A surface that mixes oily and charged side chains poses a double problem: a binder must shield the first kind from water without burying the second unpartnered. Here that surface belongs to BtrV, a putative anti-sigma factor antagonist from Bordetella bronchiseptica, and the binder is an antibody Fv.

Target: MKLTMDKIDGMLIACLQGVVNSANAEQLEAELAAQVDKGERRVVLDLGRLDYISSAGLRVVLLVAKQLRQVQGELVLCELKPHVREVFEISGFLSIFPVANSREAAAAAFKTALPR

Starting design: VH: QVQLVQSGAEVKKPGSSVKVSCKASGYTLSTYYISWVRQAPGQGLEYLGYILPDFGIANYNEKFKGRVTITADKSTSTAYMELSSLRSEDTAVYYCARSDFDDDFFTTFEVWGQGTMVTVSS VL: DVVMTQSPLSLPVTLGQPASISCRSSQSLRYYYGTNRLNWFQQRPGQSPRRLIYKTTNLDSGVPDRFSGSGSGTDFTLKISRVEAEDVGVYYCMQSKSGPYTFGQGTKLEIK

Modelled complex:
């Protein structure tokens, strides 16, 4: 898996590519957690290039969202492919997380504005 | 090992409410779901809903929406199910069940509580 | 809601003989990553339900290997290769693909 990050308009855009499974989930968690520790509060997880996510990967998404909530931040998902969307739907994640159609629309999906 | 221990049996009048507790003990460091299922005497199993305690987010079987409330207290590792406007048809054993998040995508009901009999009678 | 239909509802079996329980869903339980979200539970008289099988074929810890699950899509089967006295109880299938999660009616297994 590959994770790239960009900061746009006070949002951290984390683009996740490839396969997330038990072999790489801990590294993904560590990389995202480090950004929250550095002060990022409005995080967009762009899943548009994600081919596969296991339960270990879904656990990382939940743990990062929990970490953000503890510091009054928020995690928004975007660019869900149909097969990934089905996983998030069945798991109940779509009732938990804001979802935007694109990273450009993600600003409107945050429930609260955070100071920079 | 995880155990789920539920509160004791209750006898209620029609129109009242009941609140059943479900306390997790043992190993509880992972993210998990707590679900609620009931069984009327001599009948099958009926799903009520779940809570994801780390987020305080609950989802309900639409049949019970408006009458059931599922909550959790993470500091005590306890989930609660409250059913309001009780009717005689709500007489059942109420079970809680746990699904470990890492155990393949939820709601497999791998651990069950001992059950709580709720009797609704005039 | 997804309707789960079990057959038979009552299953008298001679000790040592095989038993087979059918479960049919009104919708496909196939999950995108190649699994079917169908589970089997056993409820012995006077006890809480116990998970036997998850994801159609995976035997839970401590469940004897005389139990097996099979099927895909909408048709699923629980088999017991040789029934023992401790197997008496009610067996439920449950789908965990689409909320609300739903159970079959139950199959009561009895010894003749």
């Amino acid at each position: 898996m590959k994770l790239t990050m960009d900061k746009i308009d006070g949002m951290l855009i984390a683009c996740l590519q490839g396969v997330v499974n038990s072999a790489n989930a801990e590294q993904l968690e560590a990389e995202l957690a480090a950004q929250v520790d550095k002060g990022e509060r409005r995080v967009v997880l762009d899943l548009g290039r994600l081919d596969y996510i296991s339960s270990a990967g879904l656990r990382v998404v939940l743990l990062v969202a929990k970490q953000l909530r503890q510091v009054q931040g928020e995690l928004v998902l975007c660019e869900l492919k149909p097969h990934v969307r089905e996983v998030f739907e069945i798991s109940g994640f779509l009732s938990i997380f804001p979802v935007a159609n694109s990273r450009e629309a993600a600003a409107a999906a945050f429930k609260t504005a955070l100071p920079r | 090992q995880v155990q789920l221990v539920q509160s004791g049996a209750e006898v209620k009048k029609p129109g009242s409410s009941v609140k059943v507790s479900c306390k997790a003990s043992g190993y509880t460091l992972s993210t998990y779901y707590i679900s609620w299922v009931r069984q009327a005497p001599g009948q099958g199993l009926e799903y009520l809903g779940y809570i994801l305690p780390d987020f305080g987010i609950a989802n309900y079987n639409e049949k019970f929406k408006g009458r059931v409330t599922i909550t959790a207290d993470k500091s005590t590792s306890t989930a609660y199910m409250e059913l309001s406007s009780l009717r005689s048809e709500d007489t059942a054993v109420y079970y809680c069940a746990r699904s470990d998040f890492d155990d393949d995508f939820f709601t497999t009901f791998e651990v069950w509580g001992q059950g709580t009999m709720v009797t609704v009678s005039s | 809601d997804v309707v789960m239909t079990q057959s038979p509802l009552s299953l008298p079996v001679t000790l040592g003989q095989p038993a087979s329980i059918s479960c049919r869903s009104s919708q496909s339980l196939r999950y995108y990553y190649g699994t079917n979200r169908l589970n089997w539970f056993q409820q012995r008289p006077g006890q809480s339900p116990r998970r036997l099988i998850y994801k159609t074929t995976n035997l839970d810890s401590g469940v004897p290997d005389r139990f097996s699950g099979s099927g895909s899509g909408t048709d699923f089967t629980l088999k017991i290769s040789r029934v023992e006295a401790e197997d008496v109880g009610v067996y439920y299938c449950m789908q965990s693909k689409s909320g609300p999660y739903t159970f079959g009616q139950g199959t009561k297994l009895e010894i003749k």

Nothing here has been made or tested; structures and binding effects alike are predictions. The binder's heavy chain (HC) and light chain (LC) are each numbered sequentially. Every variant is built on the template, the best design so far.

## Variant 1

The starting design has no reliable placement on BtrV, so its contacts are unknown. Is binding impaired by LC Y33L, in CDR-L1?

Result: No, it is predicted to be preserved. The placement remains uncertain.

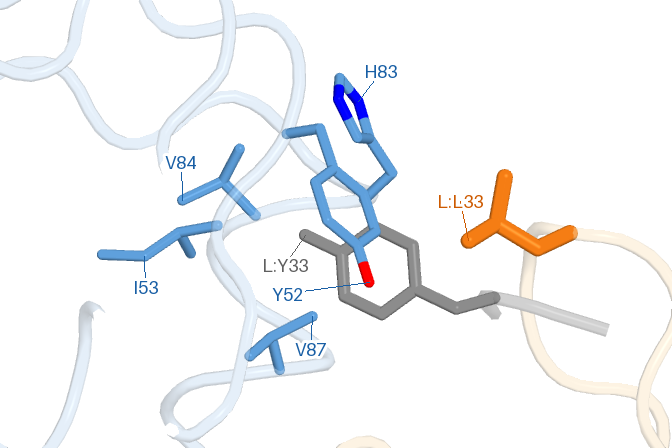
LC Y33L, old side chain gray and new orange, with target residues including Tyr52 and His83 in blue. Dashes in these pictures mark polar contacts in a single prediction; the text follows the consensus of the predictions, so the two can differ.

## Variant 2

Where does a variant with HC F106L (CDR-H3) and LC T57S (CDR-L2) land relative to the template?

Result: On par, by prediction. Trimming these side chains leaves the binding mode unresolved.

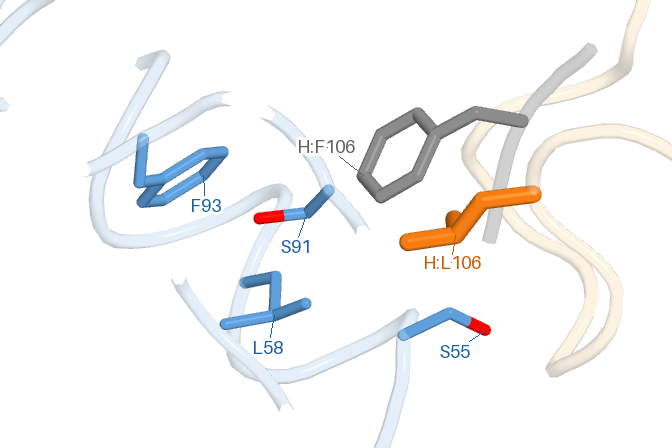
HC F106L with target Ser55, Leu58, Ser91 and Phe93.

## Variant 3

What's the binding outcome of HC F106A with LC K97V, in CDR-L3?

Result: Probably a reduction, as modelled. A ring and a charge go together, and no dependable contacts show which matters.

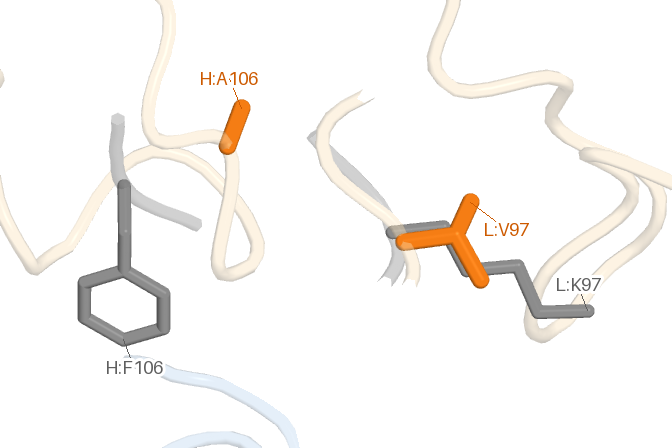
HC F106A and LC K97V, with the old binder overlaid on the new pose.

## Variant 4

Is binding impaired by HC F55E (CDR-H2) with HC F101W (CDR-H3)?

Result: Probably, the prediction suggests. Without a trustworthy structure the cause stays open, and the starting design remains the template.

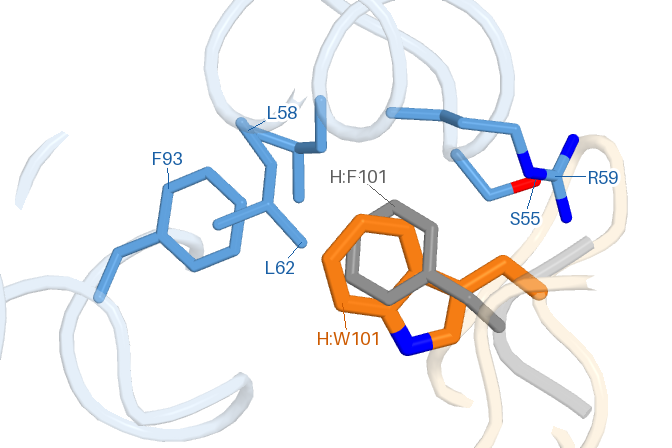
HC F101W with target Leu58, Arg59, Leu62 and Phe93.

## Variant 5

HC L52Y and HC F55W enlarge two CDR-H2 residues whose contacts are unknown. Where does this variant land?

Result: Above the template in predicted binding, and both changes carry forward. A defined pose appears, with HC Tyr52 against target Leu62 and HC Trp55 across target Leu62, Ala65, Lys66, Arg69 and Ile96. The broad indole plausibly suits these nonpolar residues and the carbon stems of lysine and arginine, though neither change is tested alone.

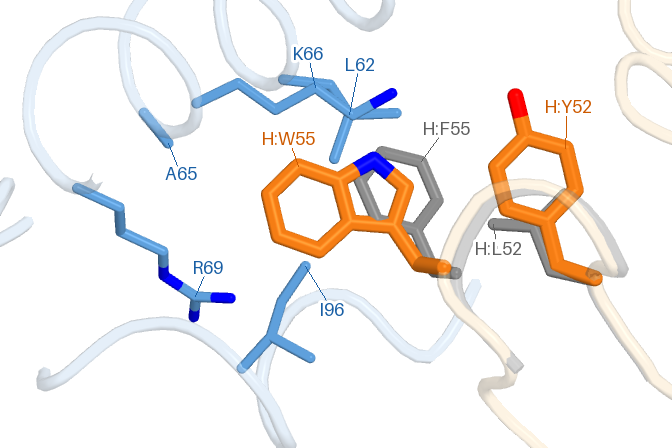
HC F55W and L52Y with target Leu62, Lys66, Arg69 and Ile96, old binder overlaid on the new pose.

## Variant 6

HC Phe105, in CDR-H3, touches target Leu58 and Val87, while LC Tyr33 rests on target Tyr52. What's the outcome of HC F105V with LC Y33K?

Result: A slight predicted reduction. HC Val105 meets target Val87 and Ile90, and LC Lys33 stays on target Tyr52. CDR-H3 gains hydrogen bonds to target Ser22 and Ser55, but HC Phe101 leaves Ser55. Either change could be responsible.

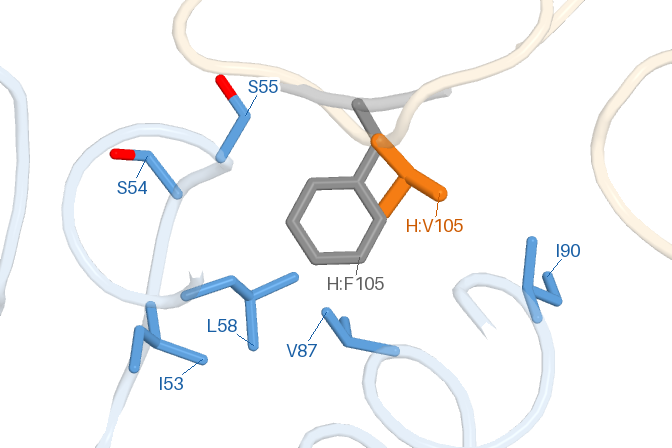
HC F105V with target Leu58, Val87 and Ile90.

## Variant 7

The template still has HC Phe105 against target Leu58 and Val87. Is binding impaired by HC F105V alone?

Result: Not at all; predicted binding is enhanced, and the change is kept. The valine makes no lasting contact, but HC Tyr52 and Ile57 reach target Phe93, and LC Tyr31 reaches target Glu86. HC Tyr50 loses its hydrogen bonds to the target backbone. A smaller residue may let neighboring loops settle differently, and the comparison implicates LC Y33K in the previous setback.

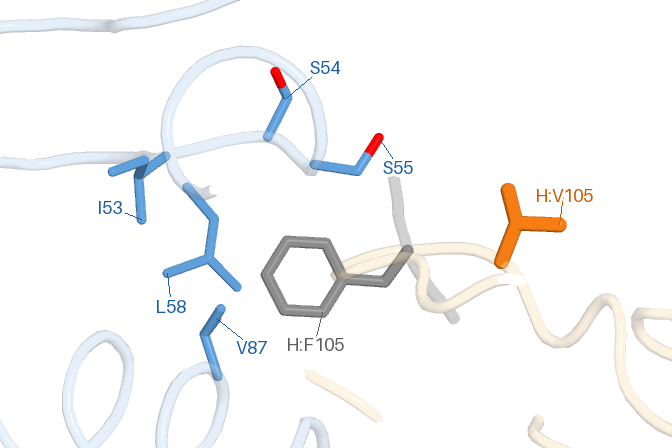
HC F105V with target Ser55, Leu58 and Val87.

## Variant 8

HC Phe106 has no consistent partner in this template. Where does HC F106L land?

Result: On par in the prediction, so phenylalanine stays. The leucine touches target Ile90 and HC Tyr50 regains its hydrogen bonds, but HC Tyr52 and Ile57 leave target Phe93. Gains and losses may cancel.

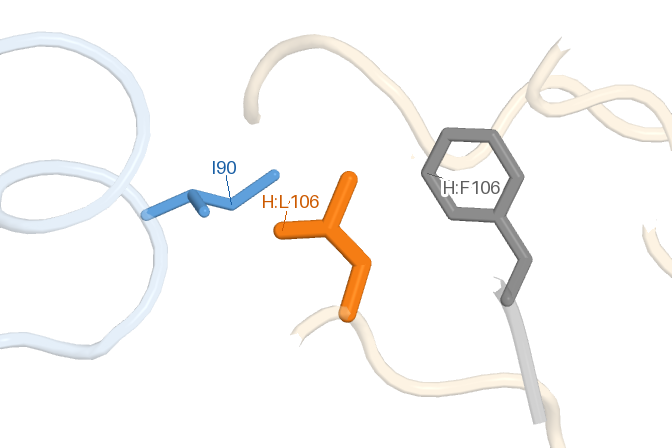
HC F106L with target Ile90, old binder overlaid on the new pose.

## Variant 9

HC Ile57, in CDR-H2, contacts target Phe93 and Ile96. LC Tyr32, in CDR-L1, leans on target His83 and hydrogen-bonds to the backbone of target Asp51. What's the outcome of HC I57L with LC Y32N?

Result: A predicted improvement, and both join the template. HC Leu57 additionally covers target Gly92, while LC Asn32 stays on His83 and bonds to its backbone. HC Asp54 gains a backbone hydrogen bond to target Lys66, and HC Phe106 reaches target Ser91. Either the reshaped branch or the short amide may fit better.

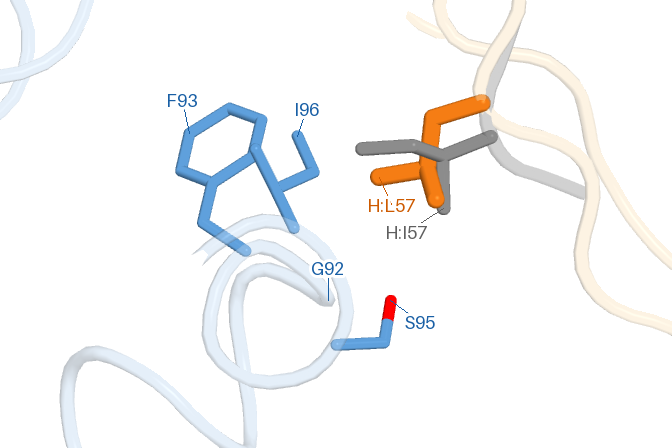
HC I57L with target Gly92, Phe93 and Ile96.

## Variant 10

HC Phe101 lies against target Leu58, Arg59 and Phe93, its backbone bonded to Arg59. Is binding impaired by HC F101S?

Result: Yes, severely, as modelled. The antibody loses its defined placement, probably because small, polar serine cannot cover this oily patch.

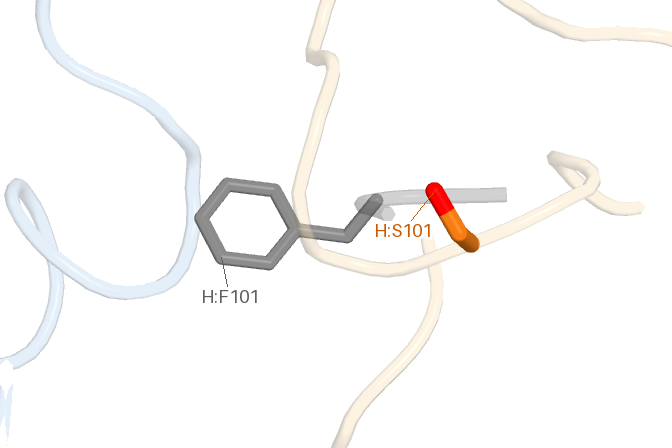
HC F101S, with the old binder overlaid on the new pose.

## Variant 11

HC Asp54, in CDR-H2, holds target Lys66 through a salt bridge and a backbone hydrogen bond. Where does HC D54Y land?

Result: Below the template, by prediction. The antibody docks differently, with the tyrosine against target Glu74, Ala113 and Arg116 and bonded backbone to backbone with Leu114. The lost charge pair likely helps fix the template's orientation.

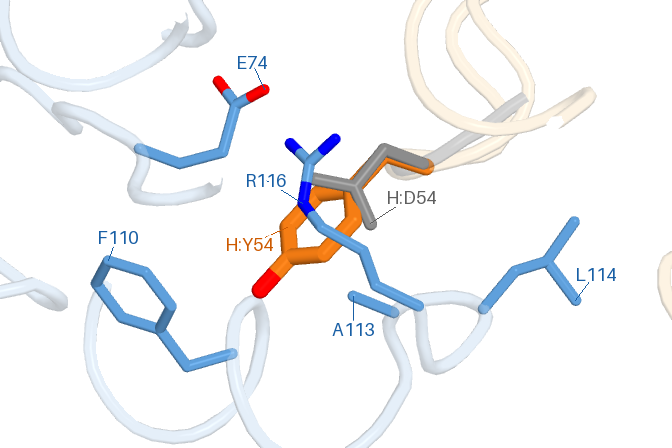
HC D54Y with target Glu74, Ala113, Leu114 and Arg116, old binder overlaid on the new pose.

## Variant 12

HC Trp55 spans target Leu62, Ala65, Lys66, Arg69 and Ile96, and LC Tyr33 touches target Tyr52. What's the outcome of HC W55F with LC Y33K?

Result: A computed reduction. The smaller ring misses Ala65, the lysine only grazes target Asp51 and Tyr52, and the HC Asp54 salt bridge breaks. New hydrogen bonds from HC Tyr50 and Tyr52 apparently fail to compensate. Both changes may contribute.

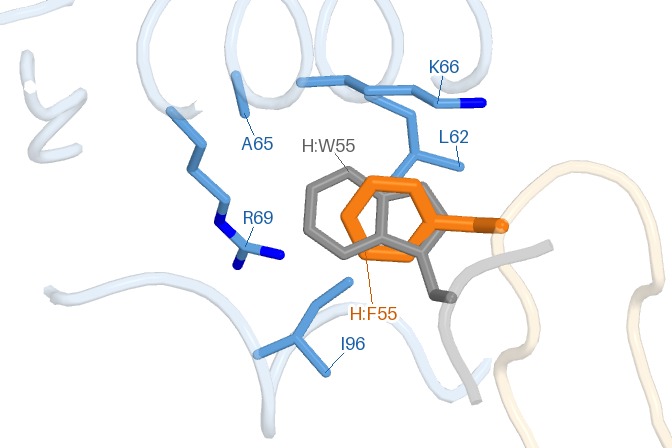
HC W55F with target Leu62, Ala65, Lys66, Arg69 and Ile96.

## Variant 13

HC Tyr52 touches target Phe93, and LC Tyr31, in CDR-L1, covers target Glu86 and Ile90. Is binding impaired by HC Y52F with LC Y31L?

Result: Yes, it is predicted to be impaired. HC Phe52 shifts to target Leu62, LC Leu31 keeps only Glu86, and HC Leu57 leaves target Gly92 and Phe93. Poorer coverage around Phe93 may outweigh new contacts elsewhere, though neither change is isolated.

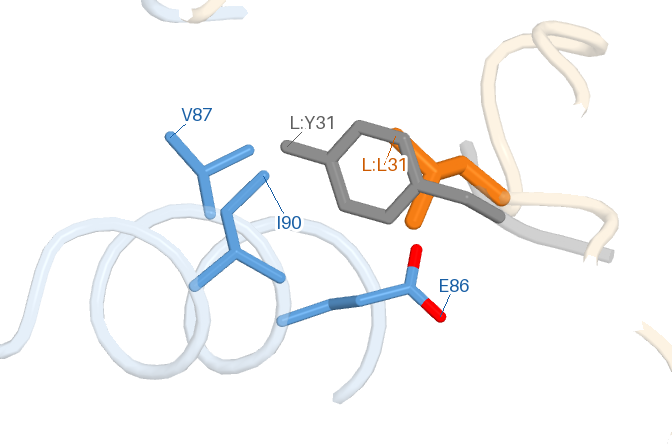
LC Y31L with target Glu86, Val87 and Ile90.

## Variant 14

HC Phe101 sits on target Leu58, Arg59 and Phe93, while HC Asp102 just brushes target Ser55. Where does HC F101D with HC D102M land?

Result: Far below the template in predicted binding, with no reliable pose. Burying a charge beside oily residues should be costly, and the outcome echoes F101S, although methionine may contribute.

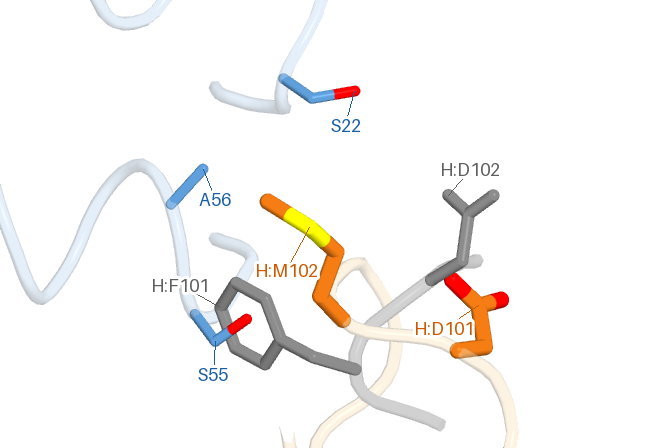
HC F101D and D102M with target Ser22, Ser55 and Ala56, old binder overlaid on the new pose.

## Variant 15

HC Tyr50, in CDR-H2, skims target Ser91 and Gly92, and HC Phe106 now contacts target Leu58, Ile90 and Ser91. What's the outcome of HC Y50S with HC F106S?

Result: A large predicted reduction, and the placement becomes uncertain. Removing both rings may hollow out the interface or unsettle the loops; their shares cannot be separated.

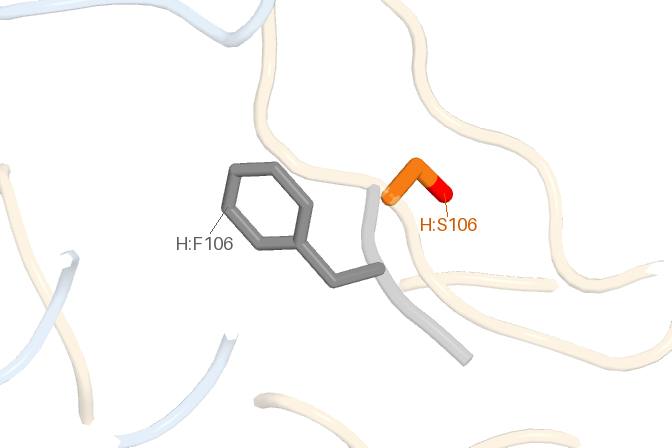
HC F106S, with the old binder overlaid on the new pose.

## Variant 16

In CDR-L1, LC Asn32 touches target His83 and bonds to its backbone, while LC Arg37 rests on target Ile90. Is binding impaired by LC N32I with LC R37S?

Result: No, modelled binding is preserved, and the template stands. LC Ile32 contacts target His83 and Glu86, bonding to the latter through its own backbone, while LC Ser37 has no regular partner. New HC contacts with target Ser91, Phe93 and Tyr52 may offset losses at HC Trp55 and Phe106.

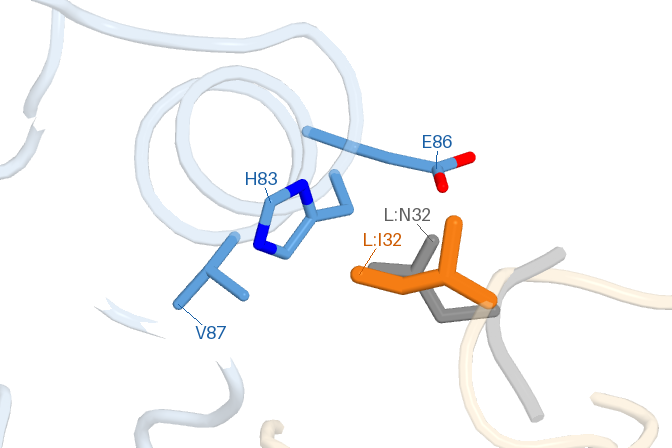
LC N32I with target His83, Glu86 and Val87.

## What BtrV asks of a binder

The best design is variant 9, carrying HC L52Y, F55W, I57L and F105V with LC Y32N. Its predicted binding is far better than the starting design's, and its interface is modelled with moderate confidence.

Final design: VH: QVQLVQSGAEVKKPGSSVKVSCKASGYTLSTYYISWVRQAPGQGLEYLGYIYPDWGLANYNEKFKGRVTITADKSTSTAYMELSSLRSEDTAVYYCARSDFDDDVFTTFEVWGQGTMVTVSS VL: DVVMTQSPLSLPVTLGQPASISCRSSQSLRYNYGTNRLNWFQQRPGQSPRRLIYKTTNLDSGVPDRFSGSGSGTDFTLKISRVEAEDVGVYYCMQSKSGPYTFGQGTKLEIK

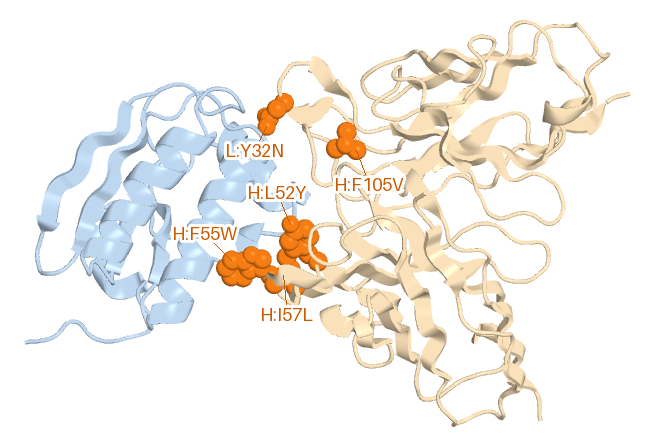
The final complex, target pale blue and binder pale orange, with side chains that differ from the start as orange spheres.

The predictions favor nonpolar cover for target Leu58, Leu62, Ile90, Phe93 and Ile96. The clearest case is the ring of HC Phe101. Support for HC Tyr52, Trp55 and Leu57 comes from paired changes. HC Phe106 also covers this patch, though leucine is tolerated there in earlier templates, and at HC 105 valine is favored over phenylalanine.

Around the patch, the predictions favor an acid at HC 54 facing target Lys66. In the model, LC Lys97 pairs with target Glu86, LC Tyr31 spans Glu86 and Ile90, and LC Tyr33 meets target Tyr52, while LC 32 and 37 appear more forgiving.

They argue against small polar or acidic residues at HC 101, serines at both HC 50 and 106, lysine at LC 33, and giving up the salt bridge to target Lys66.